# Mutations in a minibinder against a Zn-ribbon OB-fold protein

The target was a Zn-ribbon domain-containing OB-fold protein from Sphingomonadaceae.

Target sequence: MIEASPKDLDAPYWAALEQGRLNLPTCKNCGVWHWPPVSRCAECDSWGLDWHDIPLEGEIFSWTRTWHPFGGTEGLEKPFVTVVVAIPAAGNRRLMGLLEGVADTAPVPIGAAVKGRVSHTRYGETEIPTILWHLAARDGDAQ

Starting binder sequence: MKRRLTITIRRIEENPEVDRKMKELQRLIRKGEREGRFNYDEIQELLEEMLELGRLEIEIRVEN

In silico complex, binder last:
Amino acid sequence: MIEASPKDLDAPYWAALEQGRLNLPTCKNCGVWHWPPVSRCAECDSWGLDWHDIPLEGEIFSWTRTWHPFGGTEGLEKPFVTVVVAIPAAGNRRLMGLLEGVADTAPVPIGAAVKGRVSHTRYGETEIPTILWHLAARDGDAQ
Amino acid sequence: MKRRLTITIRRIEENPEVDRKMKELQRLIRKGEREGRFNYDEIQELLEEMLELGRLEIEIRVEN
């Protein structure tokens, strides 16, 4: 487990990812969700965060598909899709990640339900925990 | 052959903050074309900001 320091407000997020879990914070006083985390709540001026275990589930808010090797992405196959995923269980805060399982030119439906799994992605010389999202089948539908 | 960066953006909803950032993106692209080199770090940062603000579909291609 990576221990958080006062300067590493997001340490619980990273520690949970190393264990395959998603942790996101609320203000300890008023319960508002924050992402990225802040030390002082913008809504009520209180200090302190509570961290919660959140399902790796969401809805696609935005996406980009790139054939360009932006810095650090040289090891990713092109094209790759980056998604912004809104997390309903965490006040619709949004997380960035990669979308897997789509063909190079296939449409990426904004609003589509996704499920995530934690993997490790090599960015340059560094391997970090990342969320890989995939399109989810609807519960109860046989397609 | 000159380096060419093509960014195709489809907006799902109107958003004035996204519109302002699209104008800035256009300036960065035009500058890169004039100078023969792009500031990819700045472009990437701006695109990420836009993705967080609006419901966008973006495709990014580079041709040499």

Every structure and binding outcome described here was predicted by computation, and none was measured.

## 1. Y40F and R55A

Together, Y40F and R55A were predicted to weaken binding relative to the starting design, the initial baseline. On the binder's second helix, F40 kept tyrosine's contacts with target H68 and F70. In the following loop, R55 had rested against target F61 and I110, which alanine only grazed. That lost packing was a plausible cause, although the missing tyrosine hydroxyl may also have mattered.

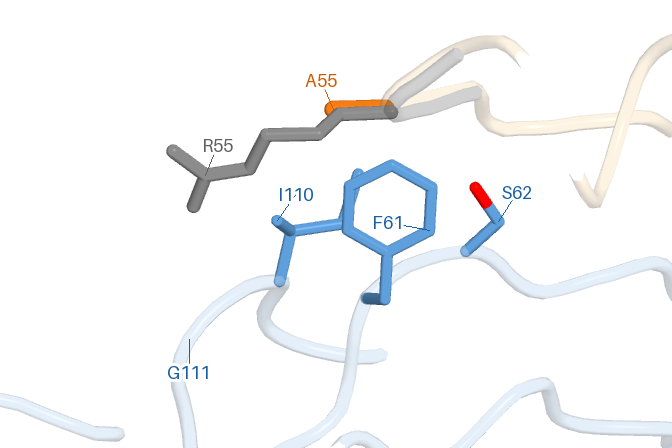
R55A beside target F61, S62 and I110, with the old side chain gray, the new one orange and target residues blue. Each close-up shows one of several predicted models, with close polar atoms joined by dashes; the discussion ignores those that don't recur across predictions.

## 2. Y40R and V62M

The Y40R and V62M mutant was predicted to bind more weakly than the baseline. R40 still met target F70 but no longer H68, and M62, on the binder's second strand, hardly reached H68 either. Both mutations thus loosened the hold on one histidine, which may explain the result, though contacts around target T64 and F70 also shifted.

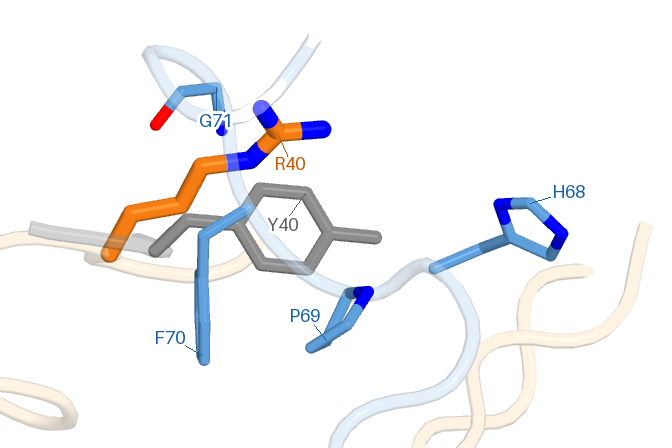
Y40R beside target H68, P69, F70 and G71.

## 3. R55H and L56S

Combining R55H with L56S was predicted to weaken binding greatly. No reliable complex emerged, so the new contacts could not be read. In the baseline, R55 covered target F61 and I110, while L56 began the second strand with backbone hydrogen bonds to target S62 and W63. Serine can make the same backbone bonds, but may have supported the strand less well.

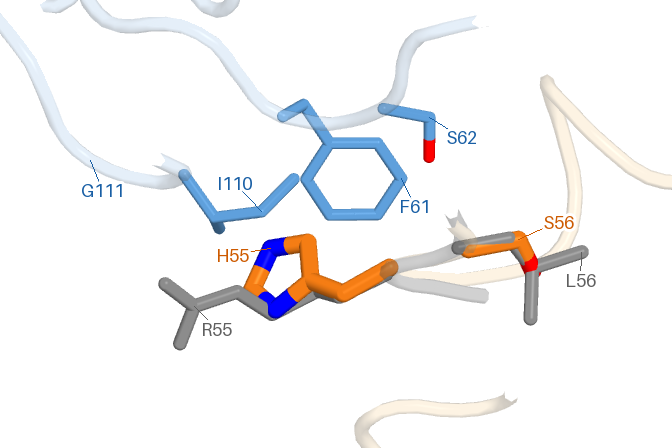
R55H and L56S near target F61, S62 and I110.

## 4. I43V and R55A

With I43V and R55A, predicted binding fell sharply, and the binder could not be placed with confidence. The mutations shortened helix residue I43, which had touched target F70, and the loop arginine that lay on target F61 and I110. R55A had fared less badly alongside Y40F, hinting that the bulk of I43 mattered.

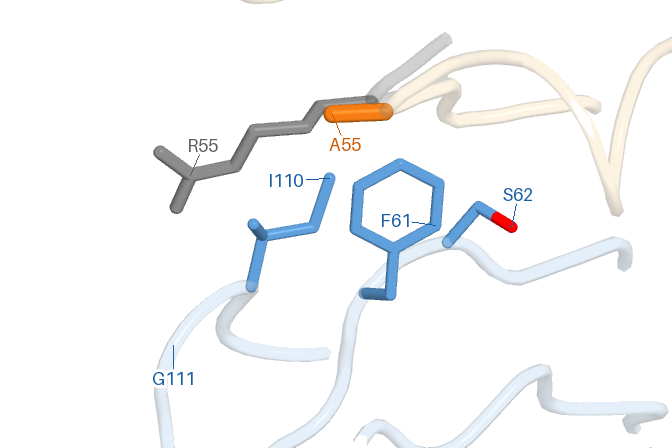
R55A with target F61, S62, I110 and G111.

## 5. Y40F and L56Q

A large loss of binding was predicted for Y40F with L56Q. The binding arrangement was too uncertain to show what became of the contacts with target H68 and F70, or S62 and W63. Since F40 had kept its contacts in mutant 1, suspicion fell on the polar replacement for L56.

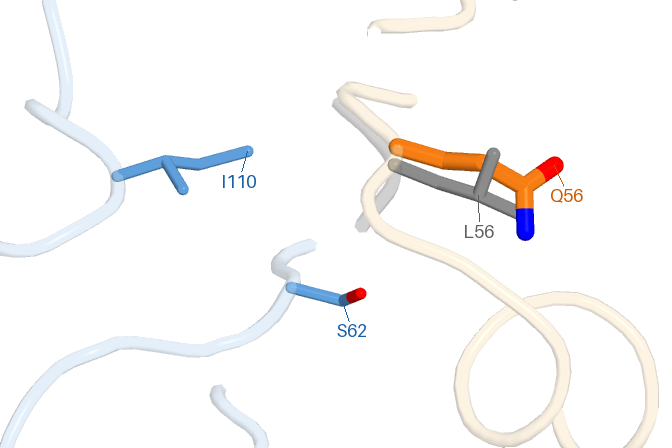
L56Q near target S62 and I110.

## 6. E52D and E59P

E52D and E59P were predicted to weaken binding severely, leaving no trustworthy model of the complex. In the baseline, helix residue E52 made a backbone hydrogen bond to target R94, and strand residue E59 lay against target W63 and W67 while forming a salt bridge with R65. Proline removed that charge and could have distorted the strand, but its effect could not be separated from that of E52D.

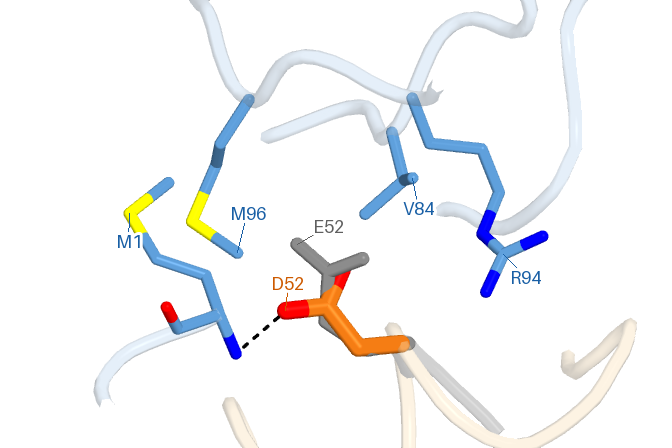
E52D near target V84, R94 and M96.

## 7. M50L and I58V

M50L and I58V left predicted binding about the same, and the baseline was kept. Helix position 50 made no consistent target contact with either side chain. V58 lost a backbone hydrogen bond to target T64 but still packed against it and preserved the strand pairing with target W63 and R65. A smaller β-branched residue apparently sufficed there.

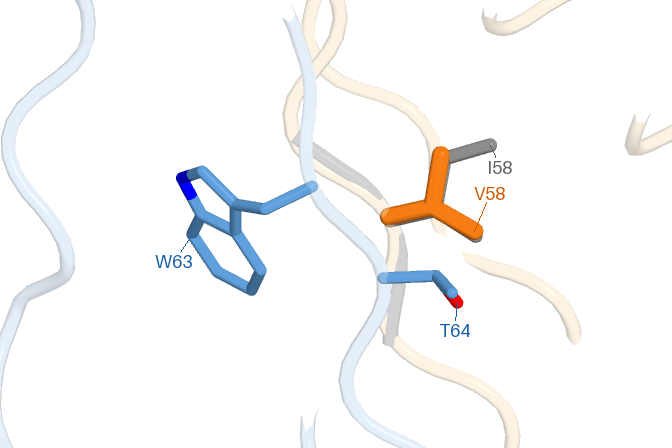
I58V beside target W63 and T64.

## 8. I12V and E57Q

Little change in binding was predicted for I12V with E57Q, and neither was retained. Loop residue V12 still touched target I110, and Q57 lay against target W63 and I110 as glutamate had. This suggested that binder position 57 did not need a negative charge.

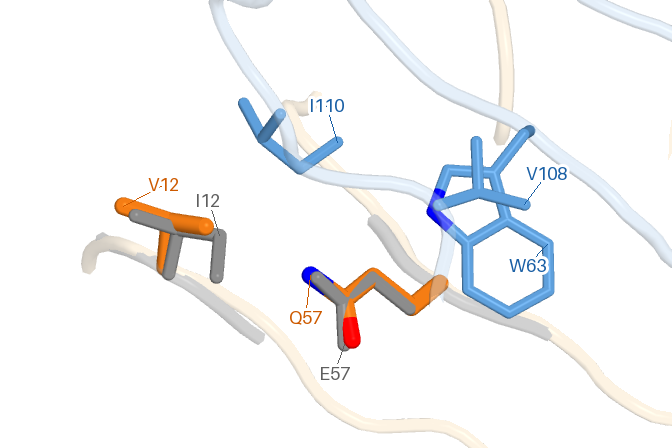
I12V and E57Q near target W63, V108 and I110.

## 9. L51A and E52M

L51A and E52M were predicted to strengthen binding greatly, and this mutant became the baseline. At the end of the second helix, M52 kept the backbone hydrogen bond to target R94 and added packing against V84, R94 and M96. A51 gave up leucine's packing on target S62, W63 and T64, and some nearby backbone hydrogen bonds disappeared. The flexible, nonpolar methionine probably outweighed those losses by covering a largely hydrophobic patch, though neither mutation was tested alone.

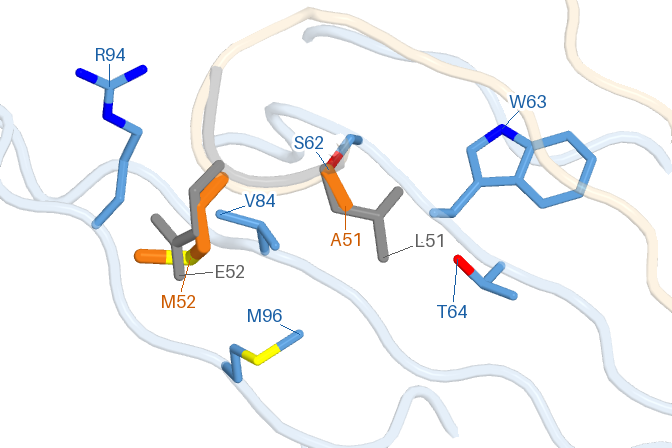
L51A and E52M with target S62, W63, T64, V84, R94 and M96.

## 10. Q44L and I60S

Made on the new baseline, Q44L and I60S were predicted to weaken binding. Helix residue L44 touched target F70 much as glutamine had. S60 maintained the strand pairing with target R65 and W67 and the contact with F70, but lost isoleucine's packing on T64 and T66. The small polar side chain seemed a poor cover for those threonines.

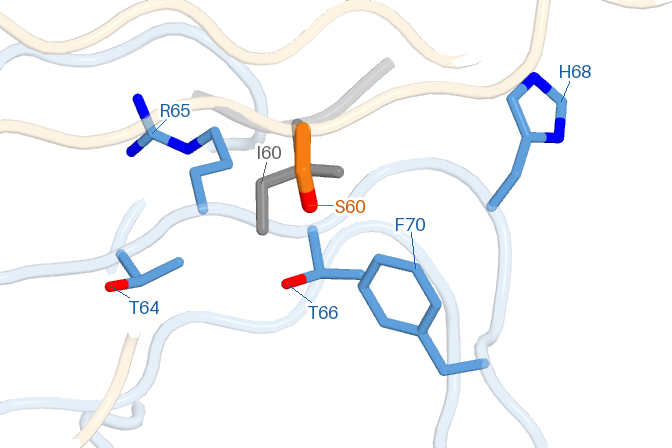
I60S near target T64, R65, T66 and F70.

## 11. A51N and M52V

Weaker binding was predicted when A51N was paired with M52V. N51 added hydrogen bonds to target S62 and T64, while V52 kept the backbone bond to target R94 but lost the packing on V84, R94 and M96. Valine was probably too short, and the new hydrogen bonds, which must compete with water, apparently did not compensate.

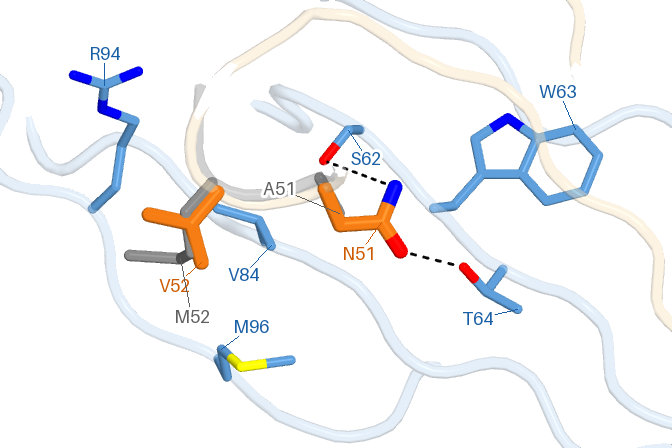
A51N and M52V with target S62, T64, V84, R94 and M96.

## 12. R55P and L56F

The mutant carrying R55P and L56F was predicted to bind far more weakly. P55 still touched target F61 but lost I110. F56 remained paired with target W63 and gained a backbone bond to S62, and binder E59 formed a salt bridge with target R65. These contacts did not explain so large a loss; strain in the loop or crowding by the new ring was possible.

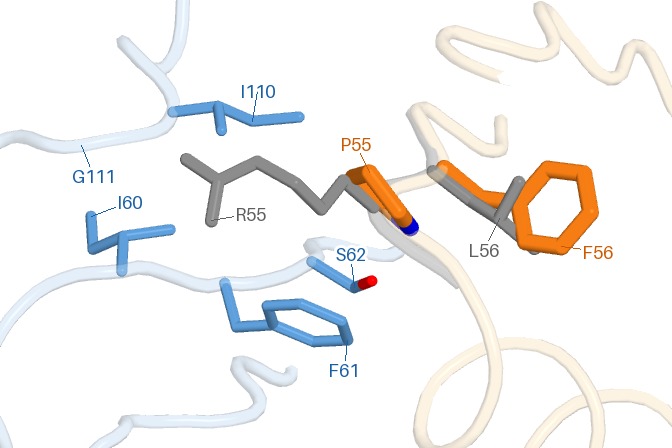
R55P and L56F near target F61, S62 and I110.

## 13. Y40D and A51I

Y40D with A51I was predicted to strengthen binding, and both joined M52 in the baseline. D40 kept contact with target F70 and replaced packing on H68 with hydrogen bonds to that histidine and the backbone of G71. I51 packed against target S62, T64, V84 and M96, where alanine had offered only a backbone bond to S62. Between them, binder I43 and L47 settled onto target F70. Either the polar anchor or the fuller hydrophobic packing could have driven the gain.

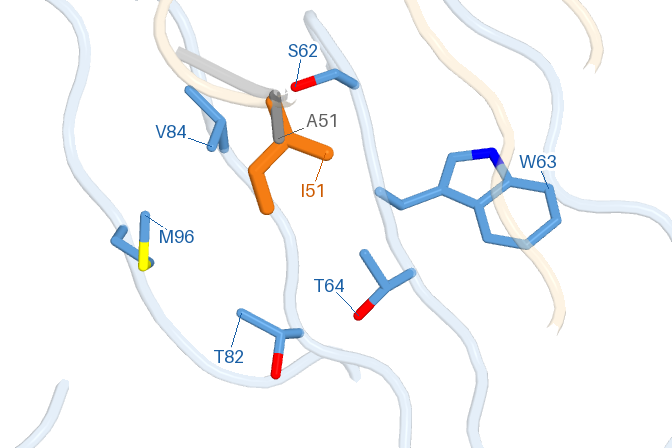
A51I among target S62, T64, V84 and M96.

## 14. Q44Y and E48D

Predicted binding was essentially unchanged by Q44Y and E48D, so the baseline stood. Y44 stayed on target F70 and also reached T73, while D48 retained the contact with target M96. These helix positions appeared tolerant, and the extra aromatic contact brought no evident net benefit.

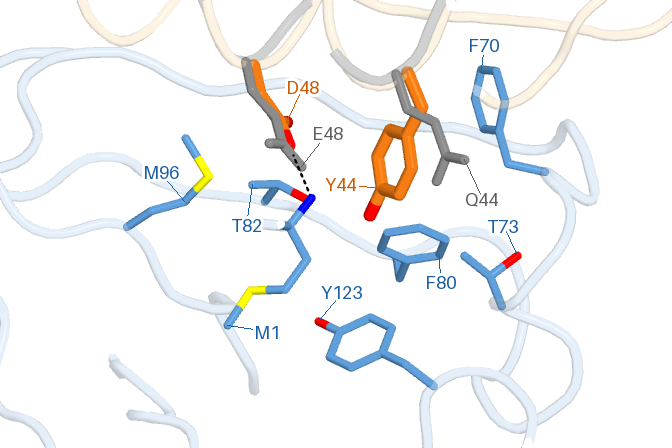
Q44Y and E48D near target F70, T73 and M96.

## 15. R55K and I60P

Introducing R55K and I60P was predicted to weaken binding. Lysine preserved arginine's contacts with target F61 and I110. P60 packed on target T66 and F70, but its backbone pairing moved from R65 and W67 to W67 and H68. Proline has no amide hydrogen to donate, so disturbed strand pairing was the likelier cause.

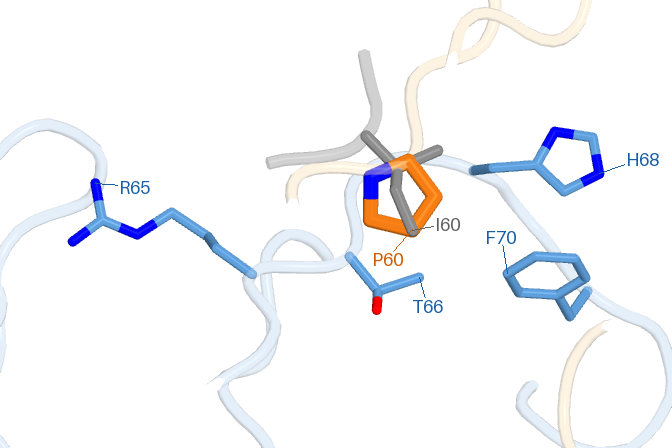
I60P beside target R65, T66, H68 and F70.

## 16. E57K and I60M

For E57K with I60M, the prediction was much weaker binding. K57 still lay against target W63 and I110, and M60 kept its strand pairing and its contact with target T66 while adding F70. The contacts therefore gave no clear explanation. A positive charge near target R65, or the loss of a strand-favoring β-branched residue, may have contributed.

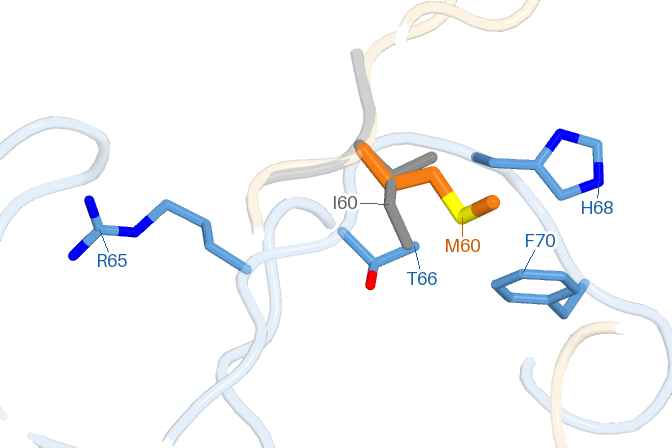
I60M beside target R65, T66, H68 and F70.

## The final design and the target's preferences

Mutant 13 was the best design overall. It differed from the start by Y40D, L51I and E52M, and was predicted to bind far more strongly, through a confidently modelled interface.

Final binder sequence: MKRRLTITIRRIEENPEVDRKMKELQRLIRKGEREGRFNDDEIQELLEEMIMLGRLEIEIRVEN

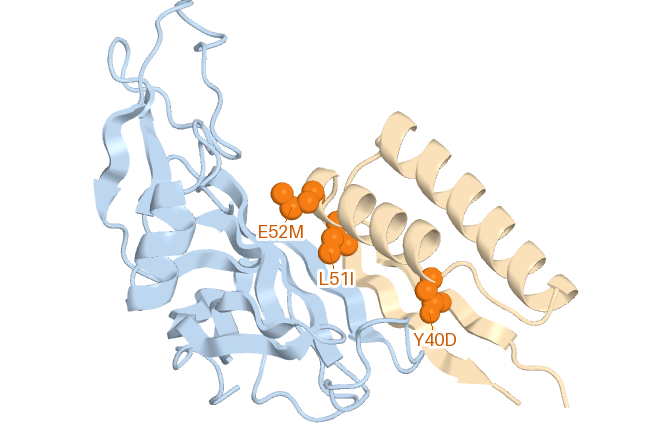
The final complex, with the target pale blue, the binder pale orange and the side chains that differ from the start as orange spheres.

The predictions favored a binder whose residues 56 to 60 paired as a strand with target W63, R65 and W67, and whose adjacent helix covered the surface from target F70 to V84 and M96. On that helix, the best combination was a long nonpolar methionine at 52, isoleucine at 51 and a hydrogen-bonding aspartate at 40, with I43 and L47 against target F70. In the loop and strand, the predictions favored a long side chain at 55 spanning target F61 and I110, leucine at 56, glutamate or glutamine at 57, isoleucine or valine at 58, glutamate at 59 facing target R65, and isoleucine at 60. Binder positions 44, 48 and 50 tolerated the substitutions tried.

Predicted binding was weaker in mutants that put proline at 55, 59 or 60, replaced L56 or I60, shortened the side chain at 43, 52 or 55, or placed a positive charge at 40 or 57. Because all mutations were made in pairs, each preference at a single position remained an inference.